User: How does a small binder grip a helical surface where nonpolar patches lie among charged arginines and glutamates? The target is an HMG box domain-containing protein from Chlorella ohadii, and the binder is a 76-residue, three-helix miniprotein.

Target sequence: MRLPAEKEAAREAAREVQTKWRANMSPAEKEAYREAMNEAQRTYRVNMSPAEKEAMNEARRDKRVNMSPAEKEAYREADRNKKKARTH

Starting binder: FSPAIRGLFREFRAKLKEAADPAVGLALFQEYEDKVIEEVADSGIEYTDEEITRMFSILAGLFVAFVRAYKRRMAQ

Structure prediction before any mutation:
Amino acid sequence: MRLPAEKEAAREAAREVQTKWRANMSPAEKEAYREAMNEAQRTYRVNMSPAEKEAMNEARRDKRVNMSPAEKEAYREADRNKKKARTH
Amino acid sequence: FSPAIRGLFREFRAKLKEAADPAVGLALFQEYEDKVIEEVADSGIEYTDEEITRMFSILAGLFVAFVRAYKRRMAQ
């Protein structure tokens, strides 16, 4: 039986392994995983109910209000790149 | 792997068979990533980093296979 502090440490260690696993996927594994994630996002948006869309929009508004300066700059750069791609 | 870990894989696989679309499958995948982490934390078994990595790889492989099967069915 583990103490609560030991369980929390084990949980954190396992999450570090999870992070390393995602970072160290082979190129083929990363491509397959990314394609699956993209499909999941696409079907989520297509099948989203009006109530779910409203809940998501509220969460996005709350996140934007609390977004750090670094997060805002990353977001702006991504949006700028999308505009460049469209002008091609 | 322990009976508990293998049980999580069977449960995930079974639930994926009932998942309506990849968004449901992704939510299940994330849920079972968390379940693996909690089982590792609770079990008292000292899994190696390689074993834990293998667990995540198996979950991800099942999720990817599910999404590919879904896409094949939708293309018909």

Advisor: It has to cover those patches while keeping nearby charges paired or in water. The starting binder meets the target mainly through helices 2 and 3. Every structure here, and every gain, loss or neutral effect, is a computational estimate rather than a measurement. Each step mutates the current lead, the best binder so far, and is compared with it.

User: Binder Lys17, in helix 1, has no lasting target contact. What does Lys17→Ala do to affinity?

Advisor: Nothing meaningful; predicted affinity holds steady. Alanine makes no contact either. Neutral mutations like this are not kept.

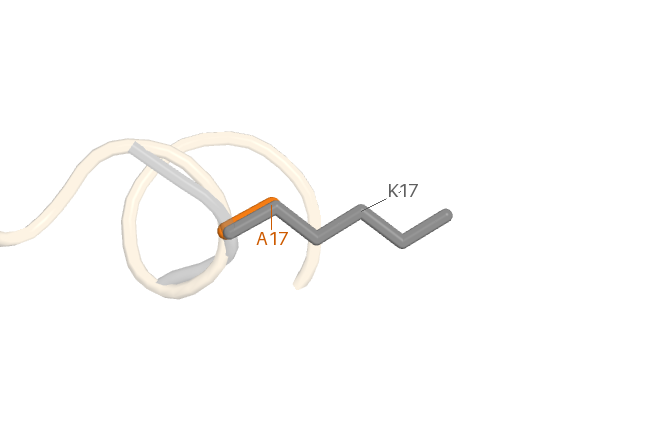
Lys17→Ala, with the old side chain gray and the new one orange; target residues, blue in close-ups, are too distant to appear. Only one of the repeated predictions is pictured each time, with dashes for its possible hydrogen bonds; the text follows the consensus of the predictions, so the two can differ.

User: Glu38, in helix 2, packs and forms a salt bridge with target Arg11. Is the Glu38→Lys variant stronger or weaker?

Advisor: Neither; it is predicted to bind equivalently. Lysine only grazes Arg11, and binder Asp42 loses its bridge to target Lys7, suggesting both pairs are dispensable.

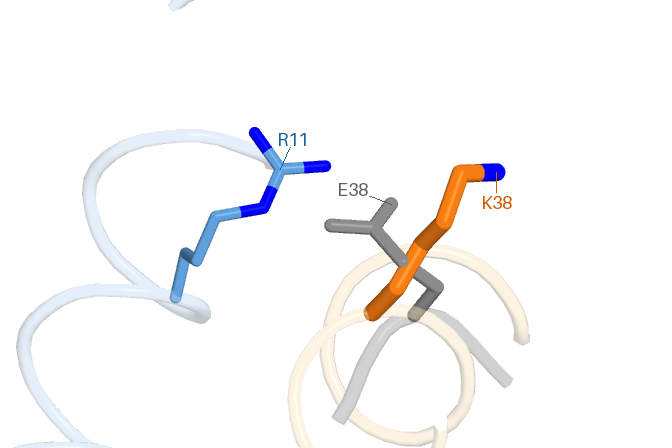
Glu38→Lys beside target Arg11.

User: Loop residue Asp21 touches target Thr43 and hydrogen-bonds to Asn47. Would Asp21→Leu help or hurt?

Advisor: Neither, really, in the prediction. Leucine merely brushes both residues, so that hydrogen bond seems to add little.

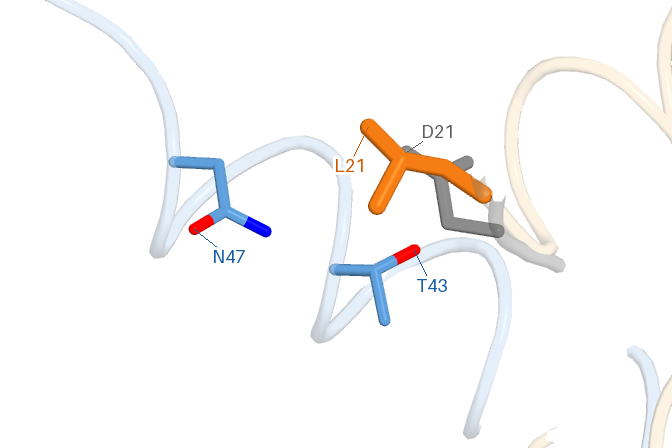
Asp21→Leu with target Thr43 and Asn47.

User: Next to Asp21, Pro22 starts helix 2 against target Glu39, Ala40 and Thr43. What do Asp21→Glu and Pro22→Lys together do to affinity?

Advisor: They lower predicted affinity. Glu21 loses contact, while Lys22 adds a salt bridge to target Glu39 and a hydrogen bond to Thr43. Binder Ala23 loses its backbone hydrogen bond to Thr43, so the helix may sit less well despite the new pairing.

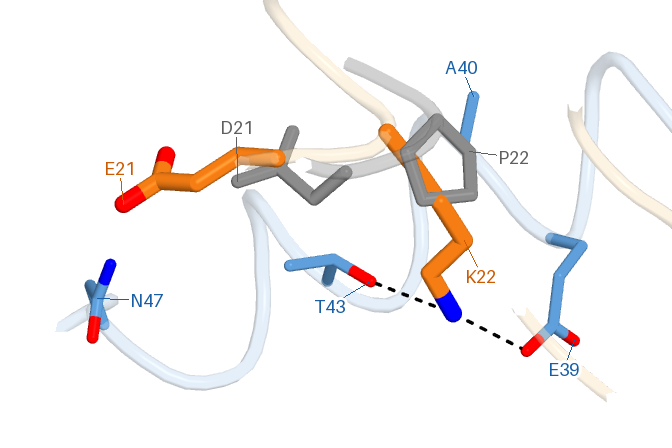
Asp21→Glu and Pro22→Lys with target Glu39, Ala40, Thr43 and Asn47.

User: Ala23 also touches target Tyr44, and Ala60 in helix 3 meets target Trp21. Do Ala23→Gly and Ala60→Val make a stronger or weaker binder?

Advisor: Neither, as modelled. Gly23 keeps the backbone bond but loses Tyr44, while binder Val60 and Phe63 gain target Tyr33. The effects may cancel, or both may be small.

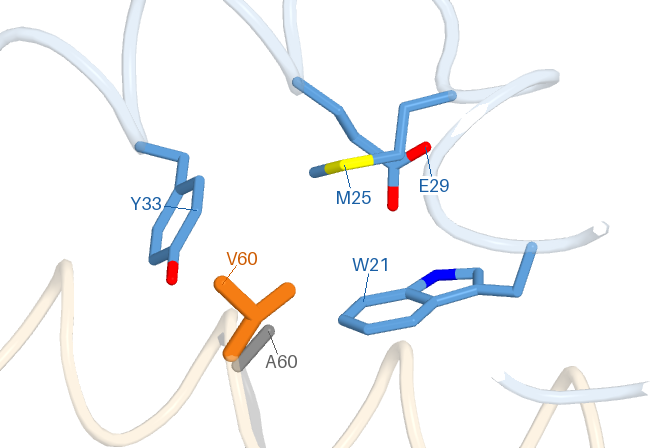
Ala60→Val among target Trp21, Met25, Glu29 and Tyr33.

User: Ile52, in helix 3, rests against target Val17. Would Ile52→Val help or hurt?

Advisor: Neither is predicted. The shorter side chain still reaches Val17, which apparently suffices, although polar links to target Arg2, Arg15 and Trp21 disappear elsewhere.

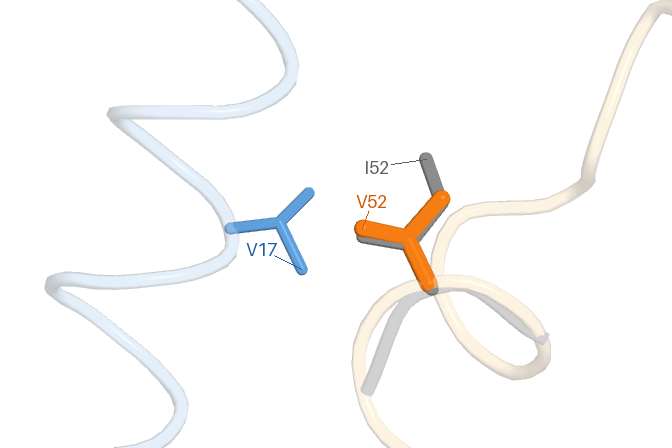
Ile52→Val beside target Val17.

User: Asp34, in helix 2, forms a salt bridge with target Arg15. What does Asp34→Ser do to affinity?

Advisor: Computed affinity holds steady. Serine loses the contact, but water may compensate for the broken pair.

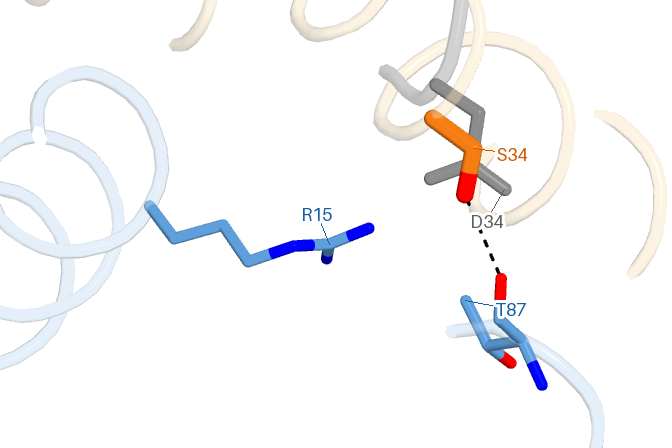
Asp34→Ser with target Arg15 and Thr87.

User: Gln30, also in helix 2, has no persistent target contact. Is Gln30→Ile stronger or weaker than the current lead?

Advisor: Stronger, by prediction, and it becomes the current lead. Isoleucine has no persistent contact either, so contacts do not explain the gain. A nonpolar side chain here might improve local packing.

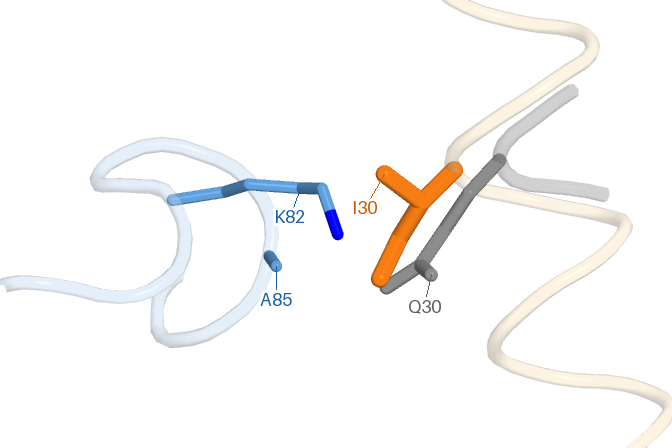
Gln30→Ile with target Lys82 and Ala85.

User: Leu26, a helical turn away, nestles against target Met37 and Ala40. Would Leu26→Ile help or hurt?

Advisor: It is predicted to hurt. Isoleucine keeps only Met37, and the hydrogen bonds from binder Asp21 and Ala23 vanish. Branching nearer the backbone probably fits this spot poorly.

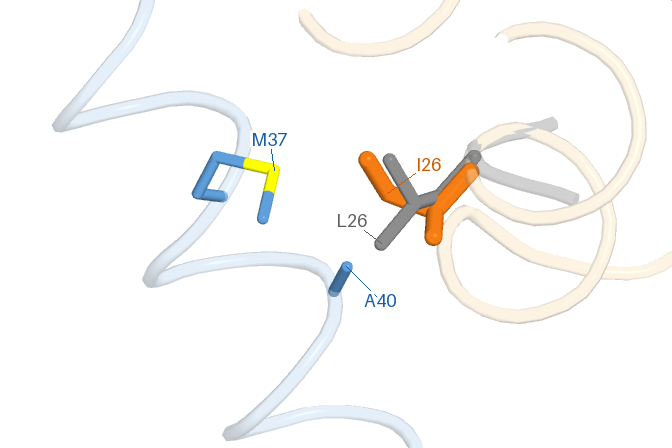
Leu26→Ile with target Met37 and Ala40.

User: Ser43 ends helix 2 with a backbone bond to target Arg2, and Phe56 in helix 3 covers target Val17, Gln18 and Trp21. What do Ser43→Thr and Phe56→Ile do to affinity?

Advisor: They lower it in the model. Binder Thr43 keeps the bond, but Ile56 misses Val17, and binder Ser57 loses its hydrogen bond to Trp21. Removing the broad ring is a plausible cause, though this step does not isolate it.

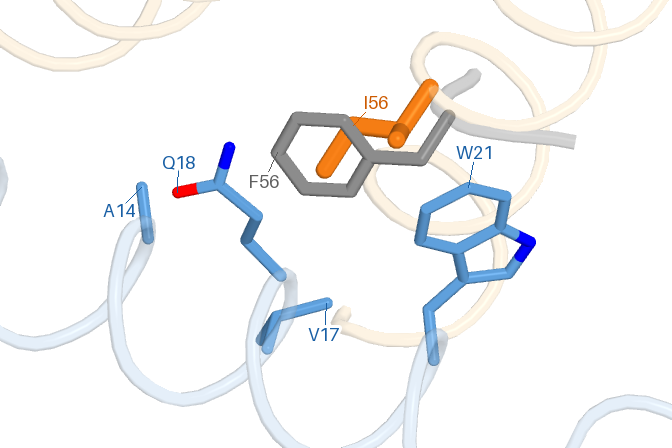
Phe56→Ile among target Ala14, Val17, Gln18 and Trp21.

User: Tyr70, in helix 3, leans on target Thr43, while Ile30 has no regular partner. Do Ile30→Pro and Tyr70→Gly give a stronger or weaker binder?

Advisor: A far weaker one is predicted. Neither new residue engages the target, and binder residues 21 to 23 lose contacts, including the backbone bond. Proline and glycine both tend to destabilize helices, so either could be responsible.

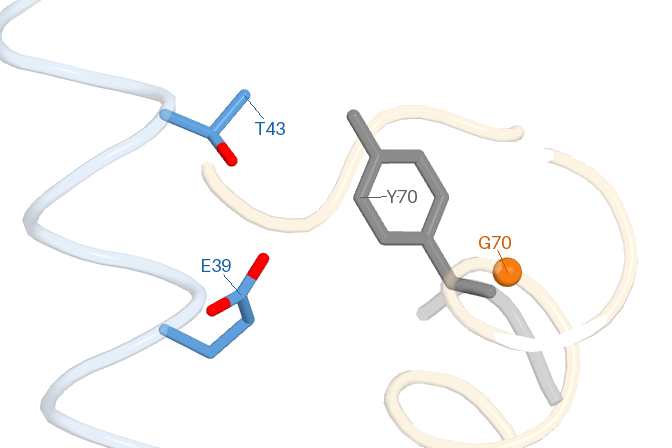
Tyr70→Gly with target Glu39 and Thr43.

User: Lys71, in helix 3, forms a salt bridge with target Glu35 and lies against Glu39. Would Lys71→Met help or hurt?

Advisor: It helps predicted binding and joins Ile30 in the current lead. Methionine gives up the bridge but stays against Glu39. It may cover the glutamate's carbon stem without the cost of partly burying a lysine's charge.

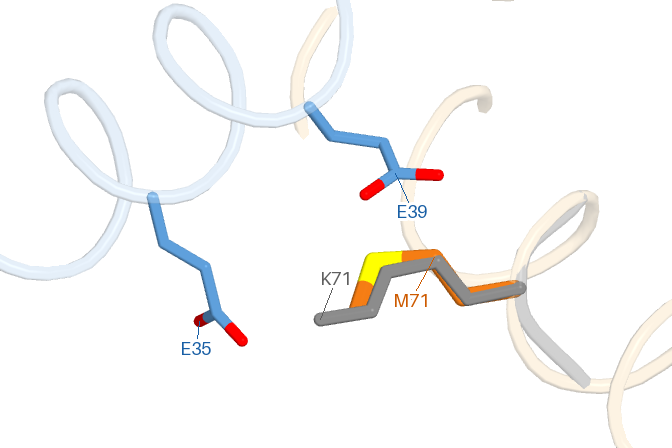
Lys71→Met with target Glu35 and Glu39.

User: Phe12 in helix 1 and Ala20 in the following loop do not engage the target. What do Phe12→Leu and Ala20→Asp do to affinity?

Advisor: Predicted affinity falls. Neither gains a contact, although binder Phe63 now reaches target Met37, and binder Met71 reaches target Glu35. That leaves the drop unexplained; the binder's own fold may suffer.

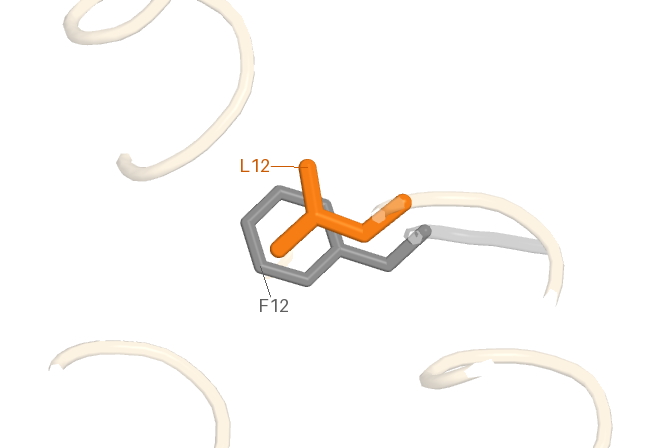
Phe12→Leu, with no target residue near enough to draw.

User: Ile30 still lacks a steady target partner. Is Ile30→Thr stronger or weaker?

Advisor: Weaker, as computed. Threonine also lacks a partner. It branches like isoleucine but is smaller and polar, so its result and glutamine's both suggest a preference for nonpolar bulk.

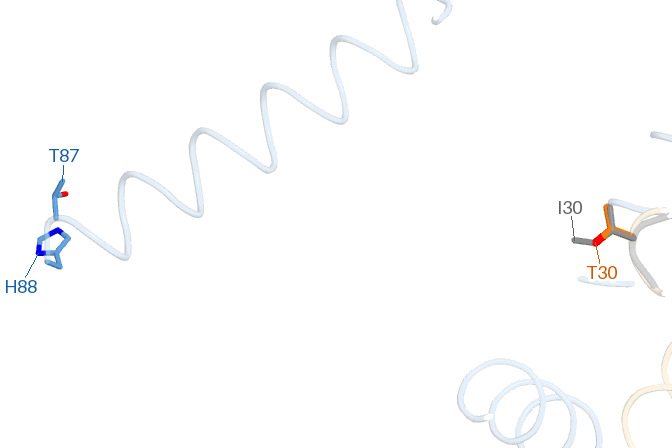
Ile30→Thr with target Thr87 and His88.

User: With Met71 in the current lead, Leu26 still touches target Met37 and Ala40. Would Leu26→Ile help or hurt here?

Advisor: It hurts predicted binding greatly. This time isoleucine retains both partners, so lost contacts cannot explain it. Both attempts suggest that leucine's shape matters beyond its hydrophobicity.

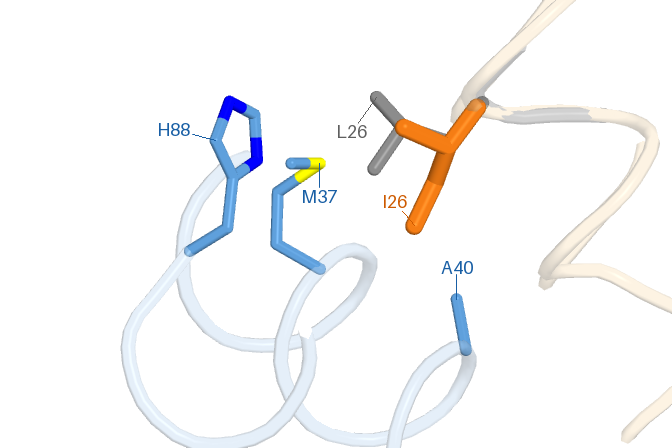
Leu26→Ile, with the old binder laid onto the new pose, beside target Met37, Ala40 and His88.

User: Phe1 at the binder's tip and Glu18 in helix 1 have no stable target contacts. What do Phe1→Pro and Glu18→Ala do to affinity?

Advisor: They raise predicted affinity, and both are carried forward. Neither engages the target, but binder Asp21 and Met71 gain packing against target Thr43 and Glu35, respectively. The benefit looks indirect and cannot be assigned to either mutation alone.

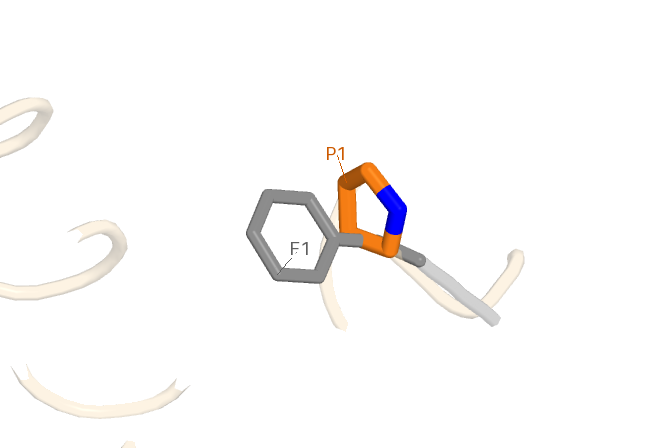
Phe1→Pro, with no target residue close enough to show.

User: Gly44, in the loop after helix 2, makes no lasting target contact. Is Gly44→Glu stronger or weaker?

Advisor: Neither; modelled binding is equivalent. Glutamate finds no partner and probably stays in water.

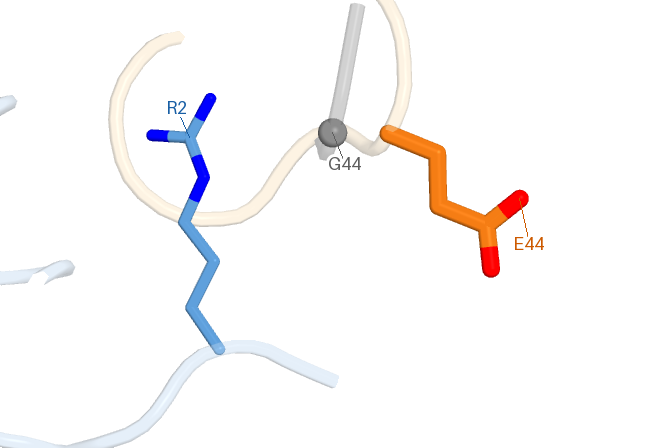
Gly44→Glu with target Arg2.

User: Glu33, in helix 2, hydrogen-bonds to target Gln18 and pairs with Arg22, while loop residue Ile45 grazes target Arg2. Would Glu33→Met with Ile45→Ala help or hurt?

Advisor: Neither, by prediction. Met33 trades its polar links for packing against target Trp21, Ala45 loses contact, and binder Phe56 picks up target Val17. Nonpolar gains may offset the losses.

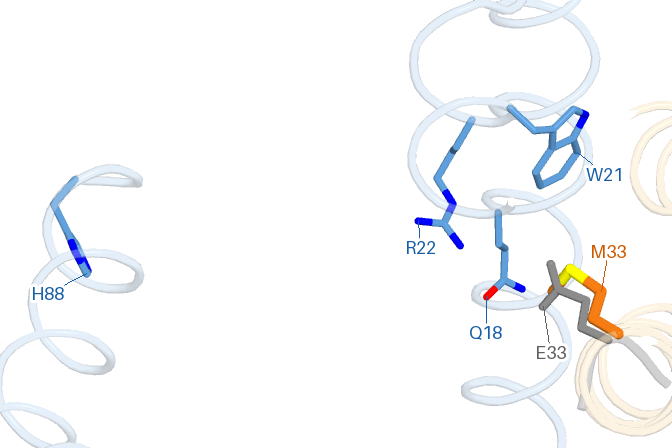
Glu33→Met among target Gln18, Trp21, Arg22 and His88.

User: Ala23 has its backbone bond to target Thr43 and touches Tyr44. What does Ala23→Lys do to affinity?

Advisor: It lowers computed affinity. Lysine still meets Tyr44, but the backbone bond goes, along with binder Asp21's bond to target Asn47 and binder Tyr70's contact with Thr43. Since glycine preserves the backbone bond, a long side chain may crowd this close approach.

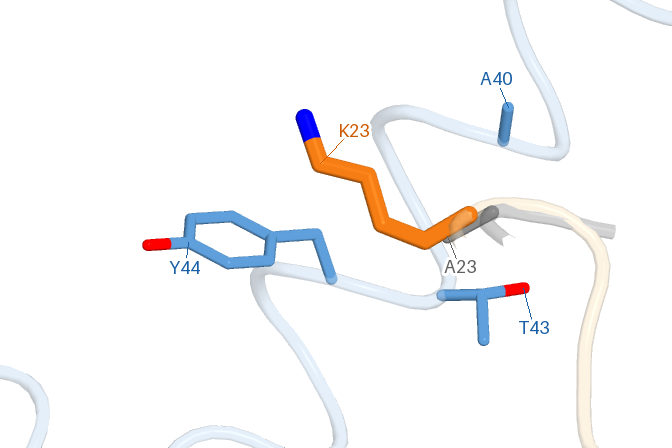
Ala23→Lys with target Ala40, Thr43 and Tyr44.

User: Which design is best overall?

Advisor: The one carrying Phe1→Pro, Glu18→Ala, Gln30→Ile and Lys71→Met. It is predicted to bind far better than the start, with a confidently modelled interface.

Final binder: PSPAIRGLFREFRAKLKAAADPAVGLALFIEYEDKVIEEVADSGIEYTDEEITRMFSILAGLFVAFVRAYMRRMAQ

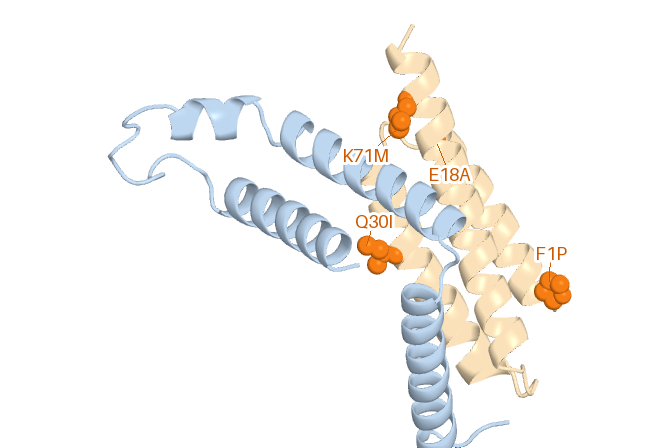
The final complex, with the target pale blue, the binder pale orange and side chains that differ from the start as orange spheres.

User: What does this target want from a binder?

Advisor: The predictions favor a well-fitted, largely nonpolar face on helices 2 and 3. The clearest preferences are binder Leu26 against target Met37 and Ala40, methionine over lysine at 71 beside target Glu35 and Glu39, and isoleucine at 30 despite its lack of steady contact.

They also favor a small residue at binder position 23, preserving the backbone bond to target Thr43; every variant that loses this bond fares worse. Paired mutations suggest, less firmly, keeping binder Pro22, aromatic Phe56 against target Trp21, and Tyr70 against target Thr43. The salt bridges from binder Asp34 and Glu38 appear individually expendable.

The predictions argue against isoleucine at 26, lysine at 23 and polar residues at 30, and probably against proline or glycine in the body of the contacting helices. Positions away from the interface deserve care too, since mutations there can move predicted binding either way.